# A minibinder against an Asgard thioredoxin family protein

The target is a thioredoxin family protein from the Asgard group, possibly a single domain of the full protein.

Target sequence: MVEKKLIQVVGKGCKKCEKQYEIAVKAVEESGKTDEYSVEHFTDITKFADLDVMLTPALRIDGKVVAEGRIIGVEKVKDLL

Starting binder, 79 residues: PKHEVKRLARKASKRVLKKVFRKLQKMAMPNEDVEDNVDLFEDILNKDAEAGHKVMIKYAEKNGLMDDLLRLLKEDMNQ

Predicted structure:
Amino acid sequence: MVEKKLIQVVGKGCKKCEKQYEIAVKAVEESGKTDEYSVEHFTDITKFADLDVMLTPALRIDGKVVAEGRIIGVEKVKDLL
Amino acid sequence: PKHEVKRLARKASKRVLKKVFRKLQKMAMPNEDVEDNVDLFEDILNKDAEAGHKVMIKYAEKNGLMDDLLRLLKEDMNQ
């Protein structure tokens, strides 16, 4: 595969953001989709509204906000992949 | 009301905007502690006031609170 879909953990680098990132990485690995998705932090708080994020931590998958203001667990993330 | 909200937000002090955003948060989430959200909003305002205005307006739009936002800006700017 030449391109991967992007998962963004949006937040200013707090502990909740770190936890959501770890959960997203684990969900991709357990789904066997490490060739399909990449996971990154997005921490530029001045751009959050442009990403349609108003509450953090937020999770974006392939350009769509799937959760904000709460951490979602591994099984819930796997359901969204 | 979006155009007038933007105009008023640019006139309002950061203190007023923070107070208004806290009120919007409590209206949308009355049983939640909203201070982490308010602190983030203040951090955004301090870095880029227009980005902060955008967050506040989008939040109000998403929660159906645009008329409330307009009213609160008018009230709290007059003290």

The target's site combines a helical patch (I45, T46, F48, A49, D50) with the following loop, which presents M54, L55 and T56. Two charged target residues, K12 in another loop and E68 in a strand, also meet the binder, which approaches with helices 3 and 4. All structures and effects on binding here are computed estimates, not measurements.

## Helix 4 and the target's M54

The first step is Y59V, in binder helix 4, where the tyrosine rests against target M54 and L55. For Y59V, predicted binding is much lower than for the starting design, the current lead. No reliable pose emerges, probably because the short valine cannot cover these hydrophobic side chains as a ring does.

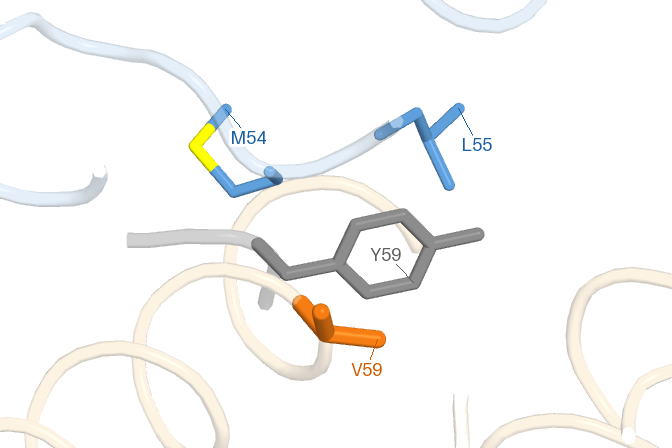
Y59V beside target M54 and L55, with the old side chain gray, the new one orange and target residues blue. Throughout, dashed lines are the polar contacts of just the one model drawn; the text counts only contacts that most of the models share.

K62H, in the same helix, replaces a lysine that lies against target M54 and forms a salt bridge with E68. Introducing it decreases predicted affinity. Histidine still touches M54, but the salt bridge disappears, as does the contact between binder V55 and M54. A shorter, mostly neutral side chain is presumably a poorer partner for glutamate.

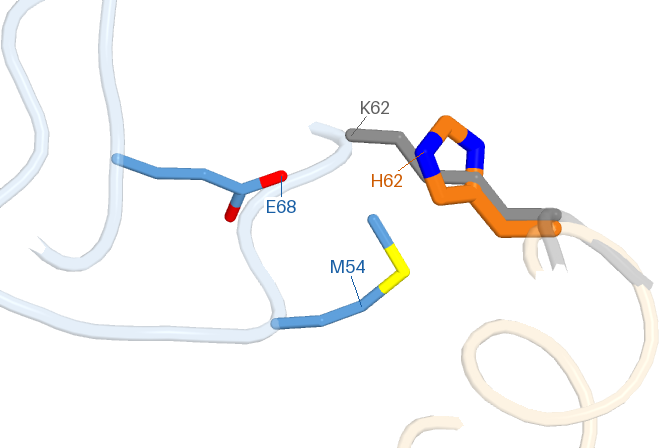
K62H with target M54 and E68.

## Helix 3 and the surface around the target's I45

L40K changes a helix 3 leucine nestled against target I45, F48 and T56. With this mutation, the binder is expected to bind far less readily. It adopts a different pose, in which K40 hydrogen-bonds to the backbone of target M54. The original, largely nonpolar spot likely accommodates a charge poorly.

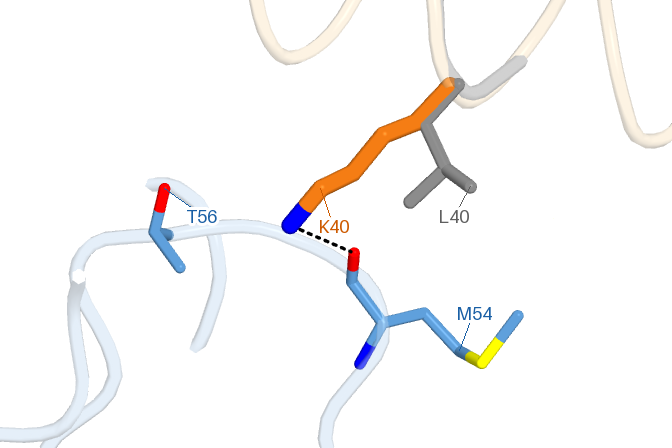
L40K with target M54 and T56, the old binder laid onto the new pose.

Further along helix 3, K47V replaces a lysine lying across target I45 and T46. This variant is predicted to be a much worse binder than the current lead. It has no dependable pose. Lysine's long hydrocarbon stem may supply reach that valine lacks, and valine is also less suited to helices.

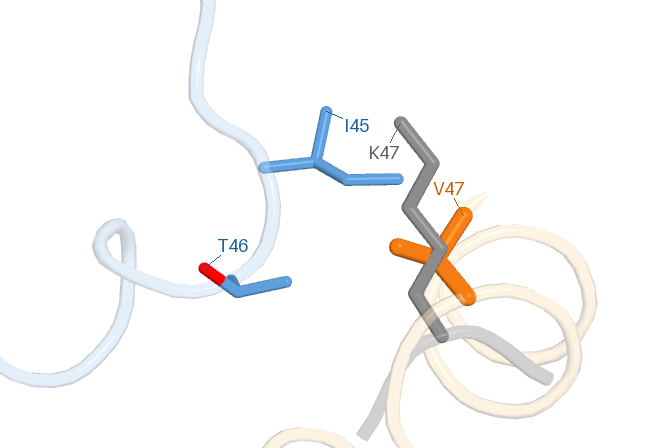
K47V with target I45 and T46.

D43N alters the helix 3 aspartate that forms a salt bridge with target K12. For D43N, computed binding is far lower. The binder cannot be placed with confidence. Since asparagine is nearly the same size but neutral, the charge seems to be what matters.

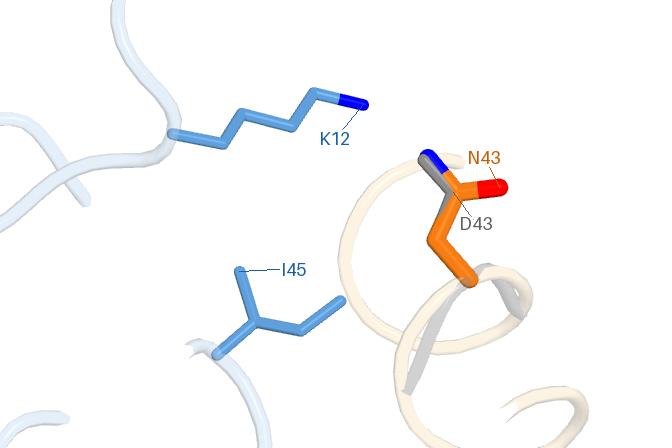
D43N with target K12 and I45, the variant laid onto the earlier design's pose.

D43T exchanges the same partner of target K12 for threonine. Introducing it sharply decreases predicted affinity. Again no convincing complex forms, consistent with a need for negative charge that neither polar replacement meets.

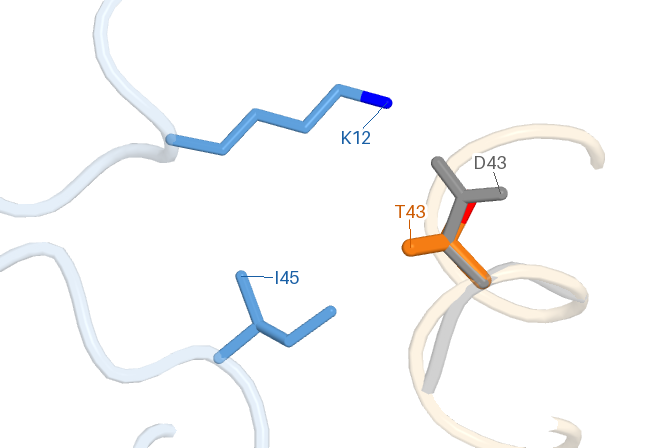
D43T with target K12 and I45, the variant laid onto the earlier design's pose.

The next step combines L40F, D48Q and K58F. Binder L40 contacts target I45, F48 and T56, while D48, in a binder loop, touches T46. K58, in helix 4, leans on target A49 and M54 and hydrogen-bonds to the A49 backbone. So modified, the binder is expected to bind much less readily. Its pose is uncertain. Crowding by the rings or loss of the hydrogen bond could contribute, but no single mutation can be blamed.

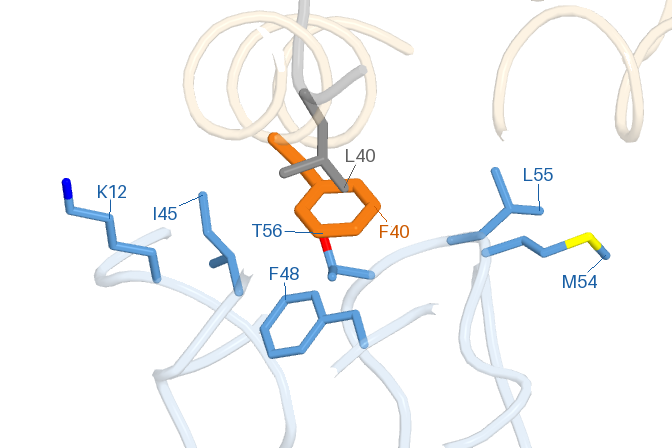
L40F with target K12, I45, F48, M54, L55 and T56.

## The target's L55 and helical patch

N37H replaces a helix 3 asparagine that touches target L55. The variant is predicted to be a better binder than the current lead, still the starting design, and takes its place. H37 keeps the L55 contact, and M29, in a binder loop, now joins it. The flat imidazole may offer leucine a broader surface than the amide does.

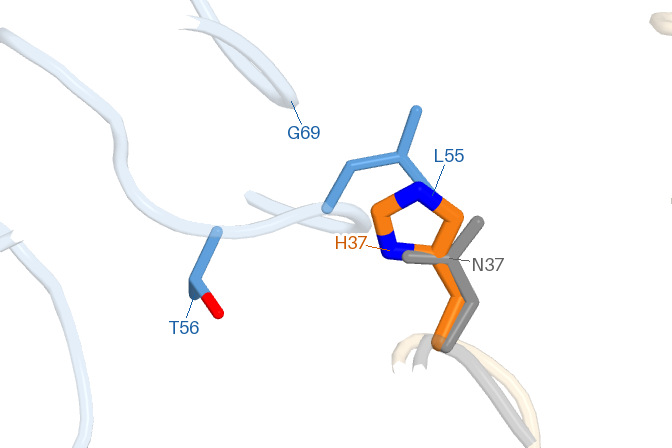
N37H with target L55, T56 and G69.

With H37 carried forward, I44N changes the helix 3 isoleucine that sits against target I45. For I44N, modelled binding is much lower. No trustworthy pose remains, plausibly because a polar amide gives up favorable contact with water and gains little from a hydrocarbon partner.

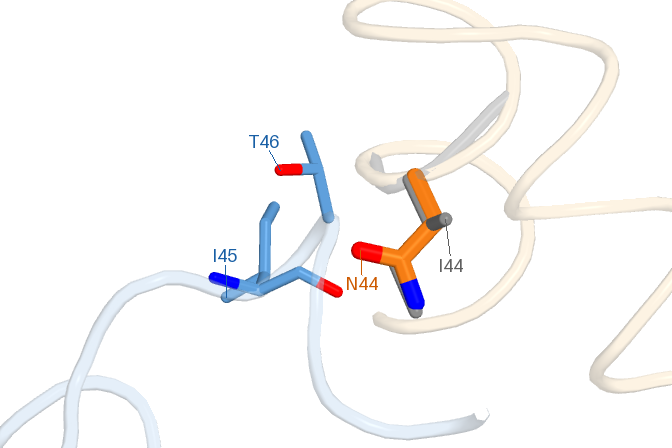
I44N with target I45 and T46, the variant laid onto the earlier design's pose.

A51Q lengthens a helix 4 residue in contact with target T46. Introducing it leaves predicted affinity about unchanged, and the lead keeps alanine. Q51 still meets T46, while binder D48 loses that contact and binder K58 stops packing against A49. There appears to be room for glutamine, but no net benefit.

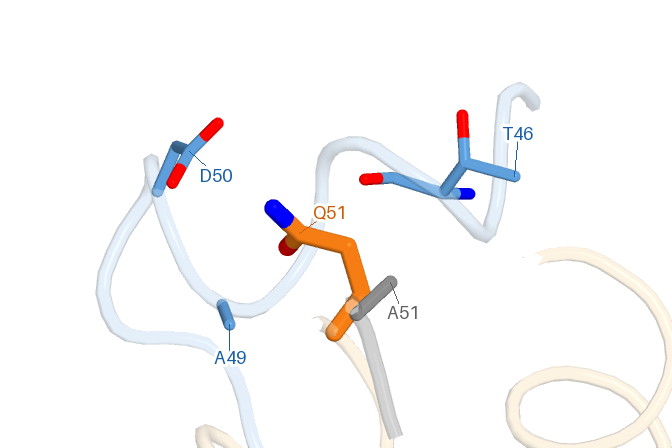
A51Q with target T46, A49 and D50.

L40E, V55W and K58E come together. In the current lead, L40 touches target K12 as well as I45, F48 and T56. Binder V55 and K58, in helix 4, both contact A49 and M54, and K58 adds its backbone hydrogen bond and a salt bridge with target D52. Carrying all three mutations, the binder is expected to bind far less readily. No clear pose results. E40 would put charge on a hydrophobic patch, E58 could repel D52, and W55 adds bulk, but this step cannot separate their effects.

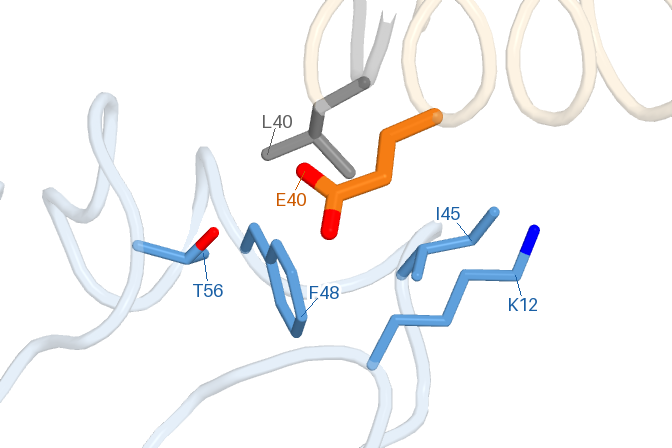
L40E with target K12, I45, F48 and T56.

L40M alone replaces that leucine among target K12, I45, F48 and T56. This variant is computed to be a better binder than the current lead, so M40 is kept alongside H37. Methionine retains K12, I45 and F48 but gives up T56, so the contacts alone do not explain the gain. Its flexible, nonpolar chain may simply fit with less strain.

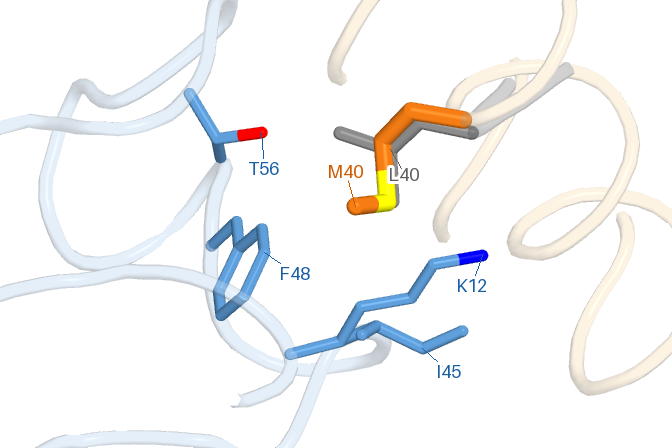
L40M with target K12, I45, F48 and T56.

## Around the target's M54–L55 loop

Q25L, F41L and Y59F span three binder helices. Q25, in helix 2, only grazes target L55; F41, in helix 3, has no consistent target contact; and Y59 rests on M54 and L55. For this combination, predicted binding is higher, and all three mutations enter the lead. The contacts at these positions stay the same and do not reveal the cause. More hydrophobic surroundings for L55, or altered packing within the binder, might help, but no mutation can be credited individually.

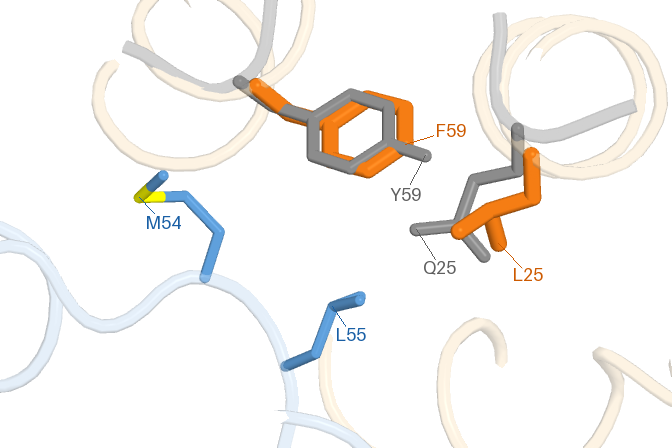
Y59F and Q25L with target M54 and L55.

H37I exchanges the helix 3 histidine lying against target L55 for isoleucine. Introducing it greatly decreases predicted affinity. The binder has no well-defined placement. Because both asparagine and histidine support a pose, this position may need some polarity, or may dislike branching close to the backbone.

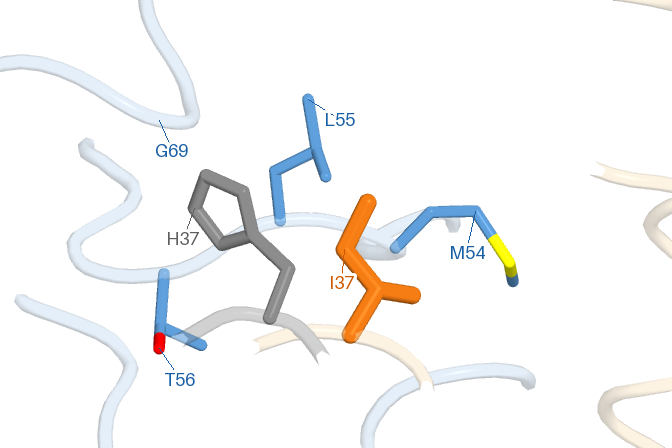
H37I with target M54, L55, T56 and G69.

L25E changes the helix 2 leucine that just brushes target L55. With glutamate there, the binder is expected to bind much less readily. E25 makes equally marginal contact, leaving the size of the loss unexplained. Since neutral glutamine and leucine are both accommodated, a charge may be costly near L55 or may disturb the binder's fold.

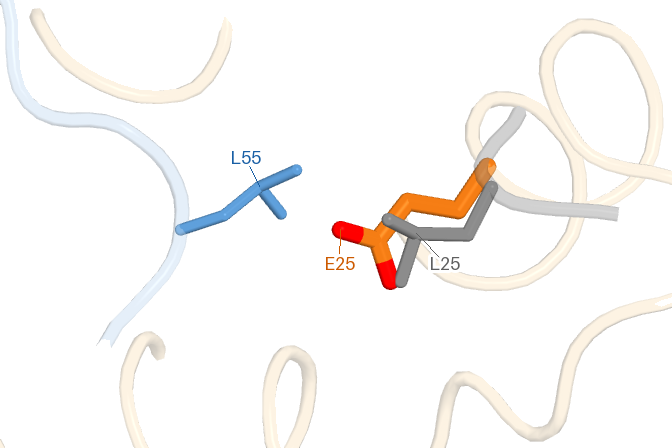
L25E with target L55.

V55W, now on its own, enlarges a helix 4 valine that touches only target M54 in the current lead. The variant is predicted to be a far worse binder than that lead. Tryptophan reaches target F48, A49 and M54 and hydrogen-bonds to the V53 backbone, while binder K62 gains a salt bridge with D52. However, binder K58 loses its hydrogen bond to A49, and binder F59 leaves L55. The large ring probably wins its contacts by displacing more valuable ones.

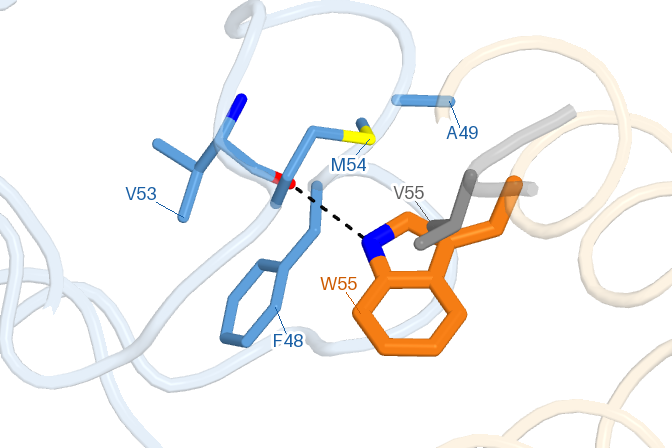
V55W with target F48, A49, V53 and M54.

## The whole interface

The best design carries Q25L, N37H, L40M, F41L and Y59F. Its interface is modelled with confidence, and it is predicted to bind far better than the starting design.

Final binder: PKHEVKRLARKASKRVLKKVFRKLLKMAMPNEDVEDHVDMLEDILNKDAEAGHKVMIKFAEKNGLMDDLLRLLKEDMNQ

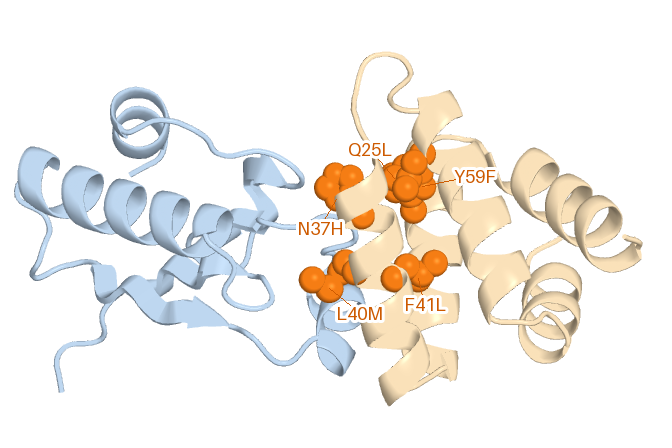
The final complex, with the target pale blue, the binder pale orange and side chains that differ from the start as orange spheres.

The predictions favor a binder that covers two hydrophobic areas of this target. Around target I45 and F48, they favor methionine at binder position 40, a nonpolar residue at 44 and the long lysine at 47. Around target M54 and L55, they favor an aromatic ring at binder position 59, histidine at 37, a compact residue at 55 and an uncharged one at 25. Binder position 51 accepts either alanine or glutamine.

Complementary charges appear to secure this packing, especially binder D43 opposite target K12 and, less strongly, binder K62 opposite target E68. The changes to avoid, on these predictions, are neutralizing those pairs, placing charge at 25 or 40, making 44 polar, substituting valine at 47 or 59 or isoleucine at 37, and adding bulk at 55 that unseats neighboring contacts.